The target is a bacterial pyridine nucleotide-disulfide oxidoreductase, possibly one domain of it.

Target sequence: MWGTSIIKFFDLTLGRTGLTEQEAKNLQIAYAVETITASDHAGYYPGTEKMDIKLVYHKENNLLLGAQIIGKAGVDKRIDVLATALYNNMTVEQLTDLDLAYAPPYNGVWDPIQQMARKI

Starting antibody Fv, with heavy (HC) and light (LC) chains each numbered sequentially: VH: EVQLQQSGPELVKPGASVKMSCKASGYTFTSYDIHWVKQKPGQGLEWIGYINPKDGNTKYNEKFKGKATLTSDKSSSTAYMELSSLASEDSAVYYCARGVGELPFEYWGQGTLVTVSA VL: NIMMTQSPSSLAVSAGEKVTMSCKSSQSLKPFFGNLYNLAWYQQKPGQSPKLLIYWGSRRVSGVPDRFTGSGSGTDFTLTISSVQAEDLAVYYCHQSGSGYTFGGGTKLEIK

Predicted complex (target, then binder):
């Protein structure tokens, strides 16, 4: 069930882990989805790139079910964090509690994953 | 610099077979599928099928099952399509294109012209 | 099987004019991601291979001029060229890749 993949398409990186929204729907799971666009790192450092993150989670208990990320930079790091979270049956709420490494060239004060989780 | 280089034009007789090639460079060959597309002169594009070079798995448009056979060779980073029992309706340009999953085809070969003539 | 129907089959316009062409699917296309549909537009200039212009319904490939805009959802998709240039002479194909791989019949654009 924990399928994780990463590919390039032109200058974009596409990562996925777990269930897509359509797969959750086909399995008749009570799911919810949330998406954001976030910067891969602090905007005052050069080379900042945007990424789009979609989480699929169980709407009753917030269990993470899957994720998709599209972006030019930093996708590999984030999809692997989410794959690990899936393996450990984490909830979206628990993602906000992760003590992720921080430095301005590599992320913001809130990593894109945590920005997403806080929105939910 | 992703490139798909296709073999040259073929002039063949009805009933014969032809095997064309699509040599990939500039990326990891086994990480993407190779799709094949037919275009009859002055007409539109028609999807034939794909091959996954990593495991050799194929999928075909039902219309082309029995007509087209897709293979690949990891060591030469080359995909092949063989067309059997050629007839006049098989005269077309055949393209290879790189794909994966539900993504569109971002890189195309230059096409191989097949002409079936008595 | 999802059928893709393009209209018009051909048109001719003067340079600088706006062009809109339609692509309709026989079934609603499922989004790849959010509002990004598995719907692409290809440009094929005379004697050339198809070239991907627009993917996911609305995203421009890097290097494609801003005058090309993809839009639409569900079953109805549109390619718009805001100010046609002489080099836009081509056949334009829509393509869905969510359930099999199906091309539309094409729209031939000519410049008067």
């Amino acid at each position: 069930m924990w399928g994780t993949s990463i590919i390039k398409f032109f200058d974009l990186t596409l990562g996925r882990t777990g269930l897509t929204e359509q797969e959750a729907k086909n399995l008749q799971i009570a799911y919810a989805v949330e998406t954001i666009t976030a910067s891969d790192h602090a905007g005052y450092y050069p080379g900042t790139e945007k990424m789009d993150i979609k989480l699929v989670y169980h709407k009753e208990n917030n269990l993470l079910l899957g994720a998709q990320i599209i972006g030019k930079a930093g996708v590999d790091k984030r999809i692997d964090v989410l794959a690990t979270a899936l393996y450990n049956n984490m909830t979206v709420e628990q993602l906000t509690d992760l003590d992720l490494a921080y430095a301005p060239p590599y992320n913001g004060v809130w990593d894109p994953i945590q920005q997403m989780a806080r929105k939910i | 610099e992703v490139q798909l280089q296709q073999s040259g034009p073929e002039l063949v007789k009805p009933g014969a077979s032809v095997k064309m090639s699509c040599k990939a460079s500039g990326y990891t060959f086994t990480s993407y599928d190779i799709h094949w597309v037919k275009q009859k002169p002055g007409q539109g594009l028609e999807w034939i099928g794909y091959i996954n070079p990593k495991d050799g798995n194929t999928k075909y448009n039902e219309k082309f099952k029995g007509k087209a056979t897709l293979t690949s060779d990891k060591s030469s980073s080359t995909a092949y399509m063989e067309l059997s029992s050629l007839a006049s309706e098989d005269s077309a340009v055949y393209y290879c294109a790189r794909g994966v999953g539900e993504l569109p085809f971002e890189y195309w070969g230059q096409g191989t012209l097949v002409t079936v003539s008595a | 099987n999802i059928m893709m129907t393009q209209s018009p089959s051909s048109l001719a316009v003067s340079a600088g004019e706006k062009v809109t062409m339609s692509c309709k699917s026989s079934q609603s296309l499922k989004p790849f991601f959010g509002n990004l549909y598995n719907l692409a537009w290809y440009q094929q200039k005379p004697g050339q291979s198809p070239k991907l212009l627009i993917y996911w319904g609305s995203r421009r490939v890097s290097g494609v001029p801003d005058r090309f805009t993809g839009s639409g959802s569900g079953t109805d998709f549109t390619l718009t060229i805001s100010s046609v240039q002489a080099e836009d002479l081509a056949v334009y194909y829509c393509h869905q890749s969510g359930s099999g791989y199906t091309f539309g019949g094409g729209t031939k654009l000519e410049i008067k």

Every structure and outcome here is a computed prediction, not something measured at the bench.

After HC Leu103Ile + LC Phe33Val, the predicted affinity for the target is much higher. In CDR-H3, HC Ile103 keeps target Phe9 and trades Leu14 for Ile7. In CDR-L1, LC Val33 gives up target Thr35 and Gln68 but still rests on Asp52, Ile53, Lys54 and Ile70, and HC Glu102 gains a salt bridge to target Arg16. Compact, branched side chains may fit these strands better, though neither swap is tested alone. This becomes the parent sequence.

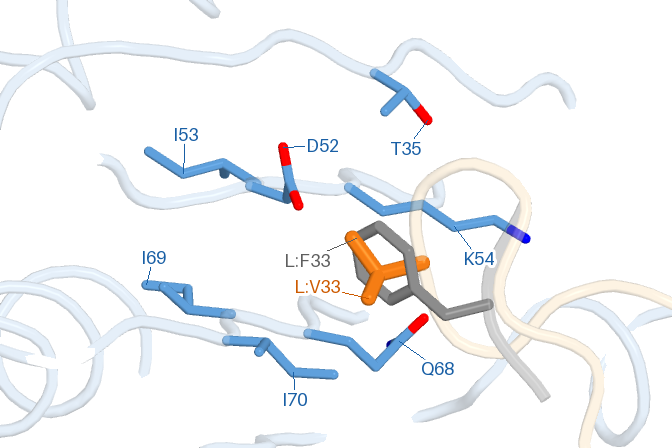
LC Phe33Val beside target Asp52, Ile53, Lys54 and Ile70, with the old side chain gray, the new one orange and target residues blue. The close-ups each come from a single predicted structure, whose polar contacts are dashed; the text follows the consensus of the predictions, so the two can differ.

Variant LC Ser28Arg + Val33Ile + Gly34Pro, scored against the target, shows a large predicted loss in affinity. LC Arg28 loses serine's faint contact with target Gln22 and Lys25. LC Ile33 holds only target Asp52 and Ile70, while LC Pro34 leans on Thr35. Extra bulk and a stiffer backbone may unseat the loop. The parent sequence stays.

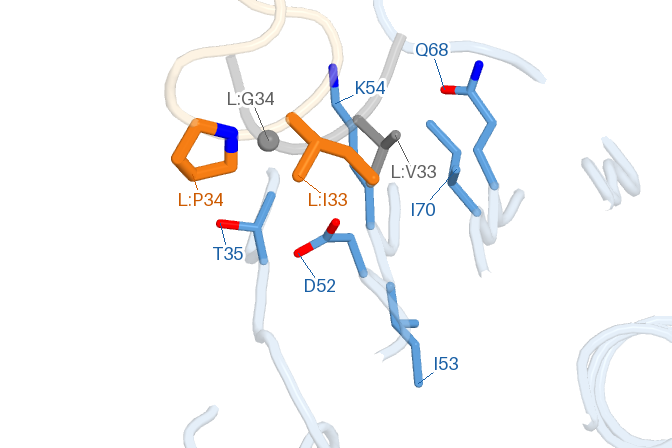
LC Val33Ile + Gly34Pro with target Thr35, Asp52, Lys54 and Ile70.

LC Leu29Gly + Pro31Trp + Phe32Tyr, all within CDR-L1, is predicted to strongly disfavor binding. LC Trp31 keeps the backbone hydrogen bond to target Lys54 and adds Glu21, but LC Tyr32 retains only Gln68 of phenylalanine's partners Thr20, Gln68 and Ile70. LC Gly29 no longer brushes target Gln22. The hydroxyl may fit poorly, or the loop may slacken without its proline. The swaps are dropped.

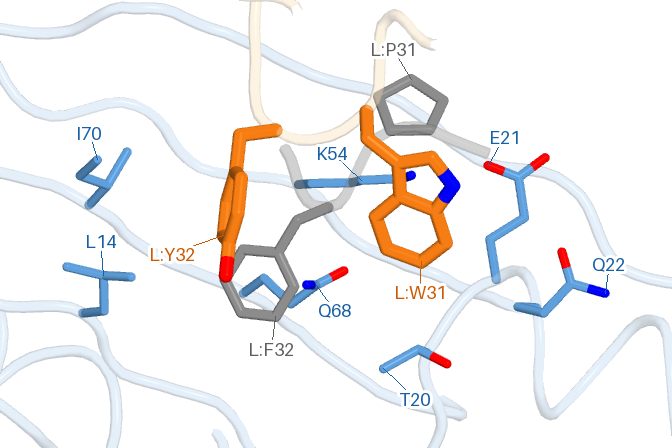
LC Phe32Tyr + Pro31Trp with target Thr20, Glu21, Lys54, Gln68 and Ile70.

HC Pro104Ile + LC Gly34Thr + Tyr55Leu yields a binder expected to grip the target far less firmly than the parent sequence. HC Ile104 loses proline's contact with target Phe9, and in the framework LC Leu55 keeps Phe9 but lets go of Phe10. LC Thr34, like glycine, only grazes target Thr35. Thinner cover over the two phenylalanines is a plausible cost, and nothing is kept.

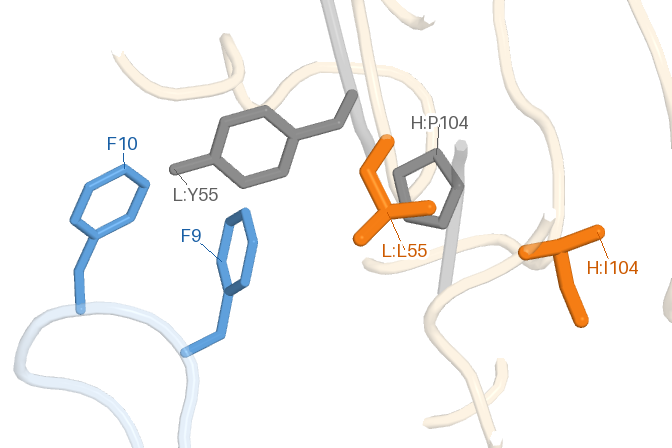
LC Tyr55Leu + HC Pro104Ile with target Phe9 and Phe10.

In comparison to the parent sequence, the binder carrying LC Lys30Glu + Ser99Asn shows about the same predicted affinity. LC Glu30 lies along target Glu21, Gln22 and Lys25 as lysine does, forming a salt bridge with Lys25 but bringing its charge near Glu21. These effects may cancel on a helix bearing both charges. In CDR-L3, LC Asn99 loses serine's hydrogen bond to target Asn26. The parent sequence is unchanged.

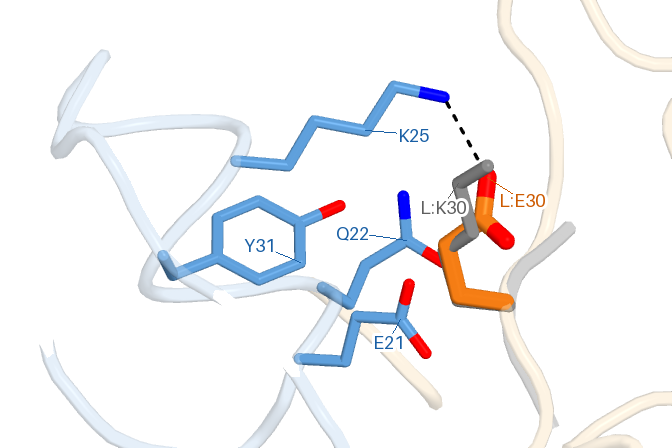
LC Lys30Glu with target Glu21, Gln22 and Lys25.

For LC Ser28Val + Phe32Glu + Leu36Val, the model expects binding to fall sharply. It cannot place the binder reliably, so the new contacts are unknown. In the parent sequence, LC Ser28 and Leu36 hardly touch the target, whereas LC Phe32 sits against target Thr20, Gln68 and Ile70. A carboxylate in place of that ring is the likeliest problem. The variant is set aside.

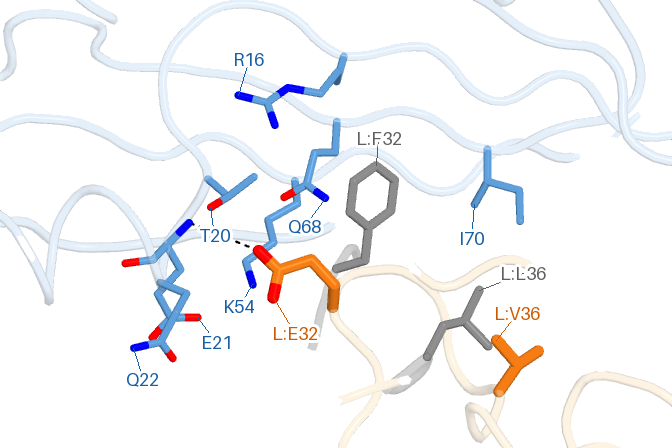
LC Phe32Glu + Leu36Val near target Thr20, Gln68 and Ile70.

After HC Tyr32Leu + LC Ser99Asp, the predicted affinity is lower. In CDR-H1, HC Leu32 touches target Ile7 but lacks tyrosine's hydrogen bond to the Lys8 backbone. LC Asp99 exchanges the hydrogen bond to target Asn26 for a salt bridge with Lys25. The binder shifts and HC Glu102 parts from target Arg16, so the new pairing may come at the expense of the overall fit. This step is not carried forward.

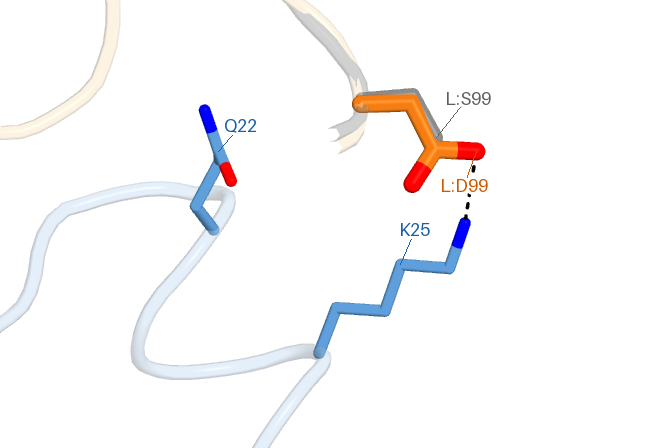
LC Ser99Asp with target Gln22 and Lys25, the old binder overlaid on the new pose.

Variant HC Asp55Asn + Glu106Trp + LC Leu36Met shows a predicted gain in affinity against the target. HC Trp106 covers both target Phe9 and Phe10, where glutamate meets only Phe9. LC Met36 reaches target Leu14, where leucine merely skims Ile70, and HC residue 55 makes no lasting contact either way. Better cover of hydrophobic surface probably outweighs the lost hydrogen bond from HC Tyr32 to target Lys8. All three swaps enter the parent sequence.

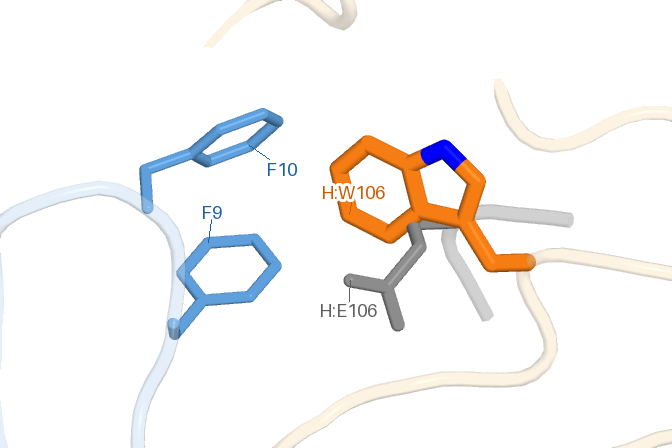
HC Glu106Trp with target Phe9 and Phe10.

LC Phe32His + Ser99Val within the binding loops heavily disfavors predicted binding. No dependable pose emerges. The swaps remove the phenyl ring that now lies on target Arg16, Thr20 and Gln68, along with the hydroxyl that bonds to Asn26. Histidine may be too small and polar a substitute, though either loss could matter. The parent sequence stands.

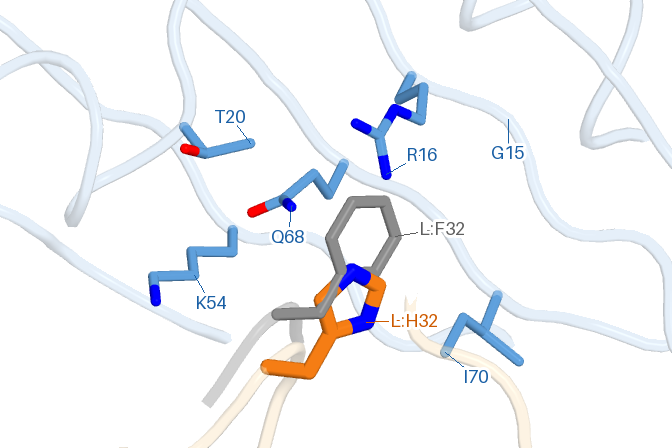
LC Phe32His near target Arg16, Thr20 and Gln68.

LC Leu29Asn + Lys30Thr yields a binder predicted to hold the target much less firmly. LC Asn29 only brushes target Gln22, as leucine does. LC Thr30 adds hydrogen bonds to target Gln22 but no longer stretches to Lys25, and LC Phe32 slips off target Arg16 and Thr20. The extra bonds apparently cannot offset the poorer packing, and both swaps are discarded.

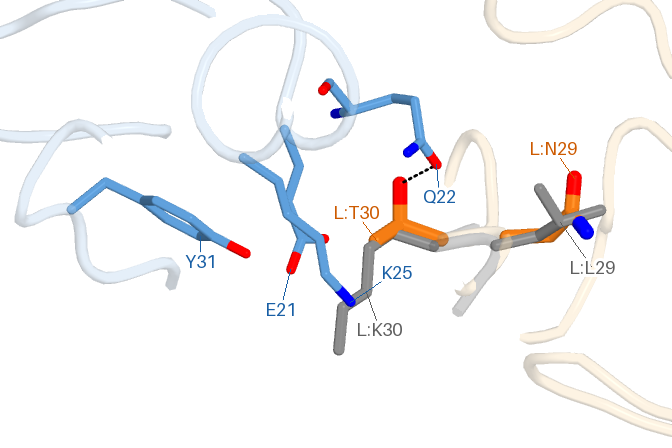
LC Lys30Thr + Leu29Asn with target Glu21, Gln22 and Lys25.

Compared with the parent sequence, the binder carrying LC Lys30Glu + Val33Phe shows a large loss of predicted affinity. LC Glu30 again pairs with target Lys25 while sitting near Glu21. LC Phe33 loses valine's contact with target Gln68, and neighboring LC Phe32 leaves target Arg16 and Thr20. Since the glutamate appeared earlier in a neutral step, suspicion falls on the restored bulk at LC 33. Neither swap is retained.

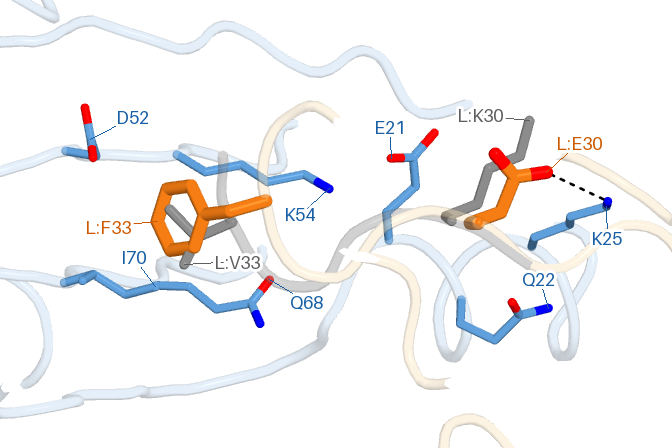
LC Val33Phe + Lys30Glu with target Glu21, Lys25, Asp52, Lys54 and Ile70.

For LC Phe32Gln + Tyr55Ile + Ser99Tyr, binding is expected to drop steeply. The complex is too uncertain to read contacts from. Gone are the LC Phe32 ring against target Arg16, Thr20 and Gln68, the LC Tyr55 ring on target Phe9, and the LC Ser99 hydrogen bond to target Asn26. Their separate costs cannot be told apart, and the parent sequence remains.

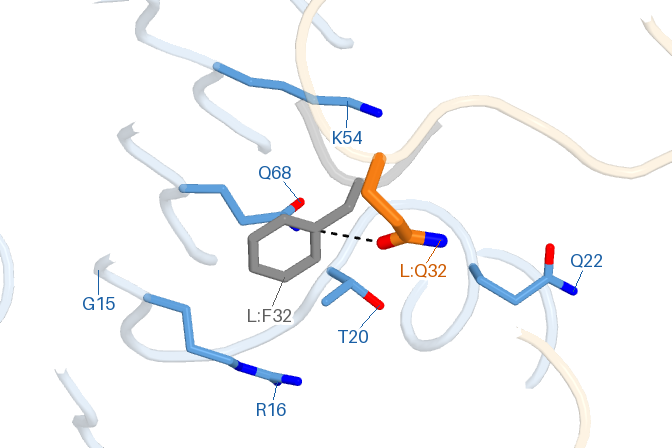
LC Phe32Gln near target Arg16, Thr20 and Gln68.

After HC Lys54Gly + LC Lys30Phe, the modelled affinity is higher. LC Phe30 keeps lysine's packing on target Glu21, Gln22 and Lys25 and its backbone hydrogen bond to Gln22, without putting a positive charge beside Lys25. A broad, neutral side chain plausibly suits this mixed-charge helix. HC residue 54, in CDR-H2, has no stable contact before or after, though an indirect contribution is possible. Both swaps join the parent sequence.

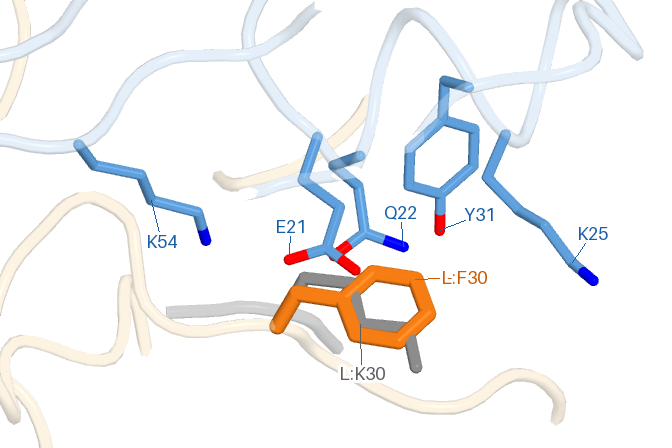
LC Lys30Phe with target Glu21, Gln22 and Lys25.

Variant HC Gly101Leu + Trp106Leu + LC Pro31Trp scores as a large predicted loss in affinity. HC Leu101 reaches target Arg16, where glycine only grazes Ile7, but HC Leu106 covers Phe10 alone and loses Phe9. LC Trp31 touches target Ile70 and gives up the backbone hydrogen bond to Lys54. The binder moves, perhaps because the added bulk does not fit the original arrangement. These swaps are dropped.

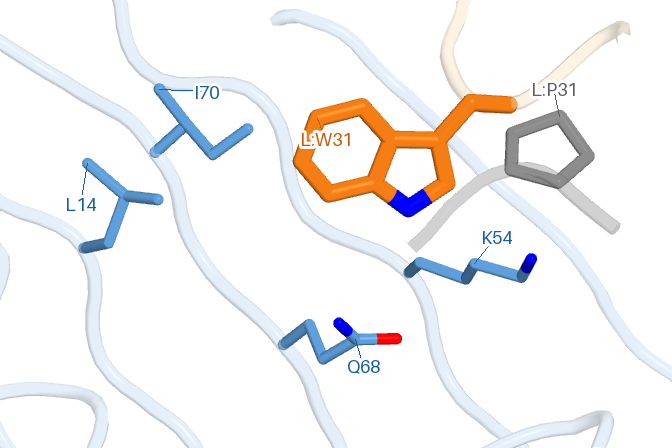
LC Pro31Trp with target Leu14, Lys54, Gln68 and Ile70.

HC Ser31Thr + Asp33Tyr + LC Asn38Leu, within CDR-H1 and CDR-L1, is predicted to favor binding. None of these positions holds a contact with the target before or after. Elsewhere, LC Met36 settles on target Leu14 rather than Ile70, and HC Val100 leaves target Ile7. The contacts do not explain the gain, which may come from better support of the loops. This variant becomes the parent sequence.

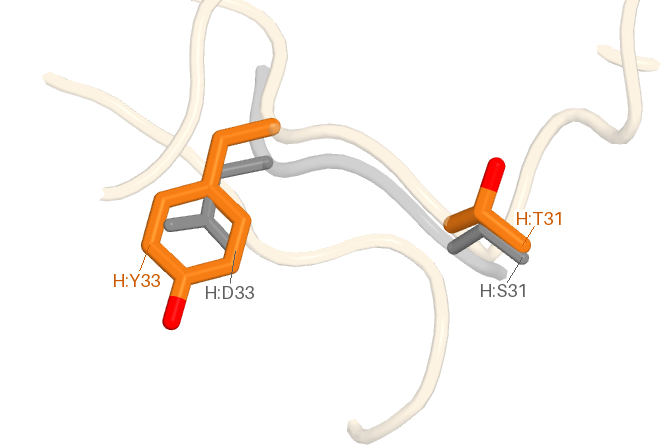
HC Ser31Thr + Asp33Tyr, with no target residue near enough to draw.

HC Glu102Trp + LC Trp56Met yields a binder with a far weaker predicted grip than the parent sequence. HC Trp102 extends glutamate's contact with target Leu14 to Ser5, Ile7 and Arg16, and hydrogen-bonds to Ser5. In CDR-L2, however, LC Met56 keeps target Leu14 and Ile70 while losing Phe9 and Leu12. The wide indole at LC 56 may be hard to replace, or the new one may crowd CDR-H3. Neither swap is adopted.

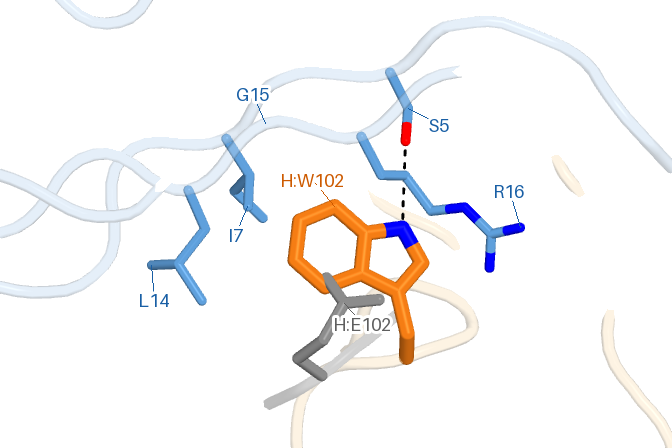
HC Glu102Trp with target Ser5, Ile7, Leu14 and Arg16.

Relative to the parent sequence, the binder carrying HC Ile103Leu + LC Phe32Thr + Gly98Thr shows a large loss of computed affinity. HC Leu103 touches target Ile7 and Phe9 just as isoleucine does. LC Thr32 hydrogen-bonds to target Gln68 but abandons Arg16 and Thr20. LC Thr98 presses more closely on target Gln22, while LC Ser28 and Phe30 lose their backbone bonds to it. CDR-L1 seems to lose its seating, and the parent sequence is kept.

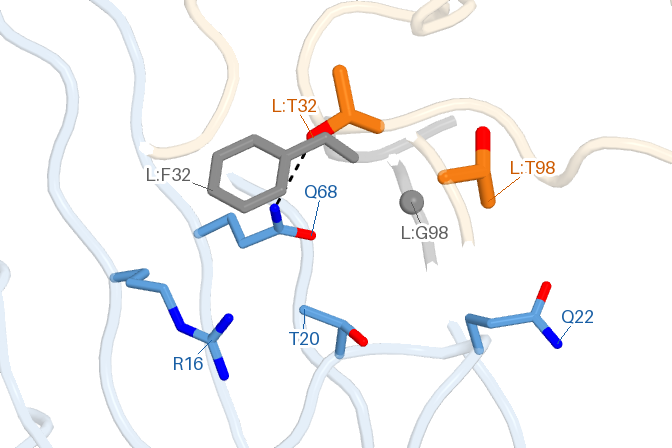
LC Phe32Thr + Gly98Thr with target Arg16, Thr20, Gln22 and Gln68.

The best design overall carries HC Ser31Thr + Asp33Tyr + Lys54Gly + Asp55Asn + Leu103Ile + Glu106Trp and LC Lys30Phe + Phe33Val + Leu36Met + Asn38Leu. It is predicted to bind far better than the starting antibody, with a confidently modelled interface.

Final sequence: VH: EVQLQQSGPELVKPGASVKMSCKASGYTFTTYYIHWVKQKPGQGLEWIGYINPGNGNTKYNEKFKGKATLTSDKSSSTAYMELSSLASEDSAVYYCARGVGEIPFWYWGQGTLVTVSA VL: NIMMTQSPSSLAVSAGEKVTMSCKSSQSLFPFVGNMYLLAWYQQKPGQSPKLLIYWGSRRVSGVPDRFTGSGSGTDFTLTISSVQAEDLAVYYCHQSGSGYTFGGGTKLEIK

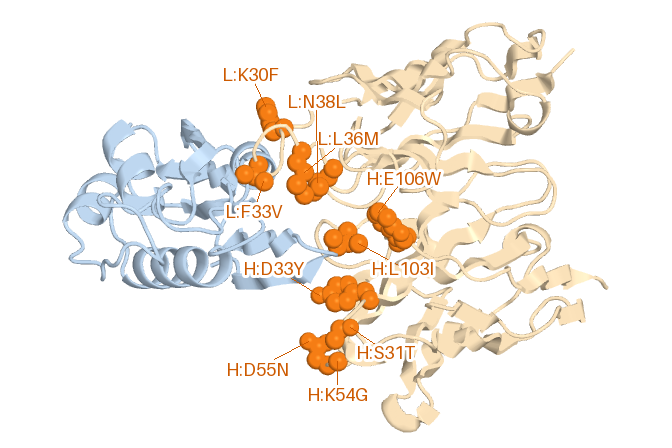
The final complex, with the target pale blue, the binder pale orange and side chains that differ from the start as orange spheres.

The predictions favor broad hydrophobic cover of target Ile7, Phe9, Phe10, Leu12 and Leu14. This comes from branched HC Ile103, flexible LC Met36 and the rings of HC Trp106, LC Tyr55 and LC Trp56, with HC Glu102 also against target Leu14. In CDR-L1 they favor neutral LC Phe30 along target Glu21, Gln22 and Lys25, LC Pro31 with its backbone bond to target Lys54, LC Phe32 against target Arg16, Thr20 and Gln68, and small LC Val33 on target Asp52 to Lys54, Gln68 and Ile70. LC Ser99 supplies a hydrogen bond to target Asn26.

The swaps to avoid, judged always in combination with others, are polar replacements for LC Phe32 (even tyrosine), side chains larger than valine at LC 33, tryptophan at LC 31, replacements for LC Leu29 or Gly34, and aliphatic substitutes for the rings over target Phe9. In these models, new salt bridges and hydrogen bonds do not make up for lost packing.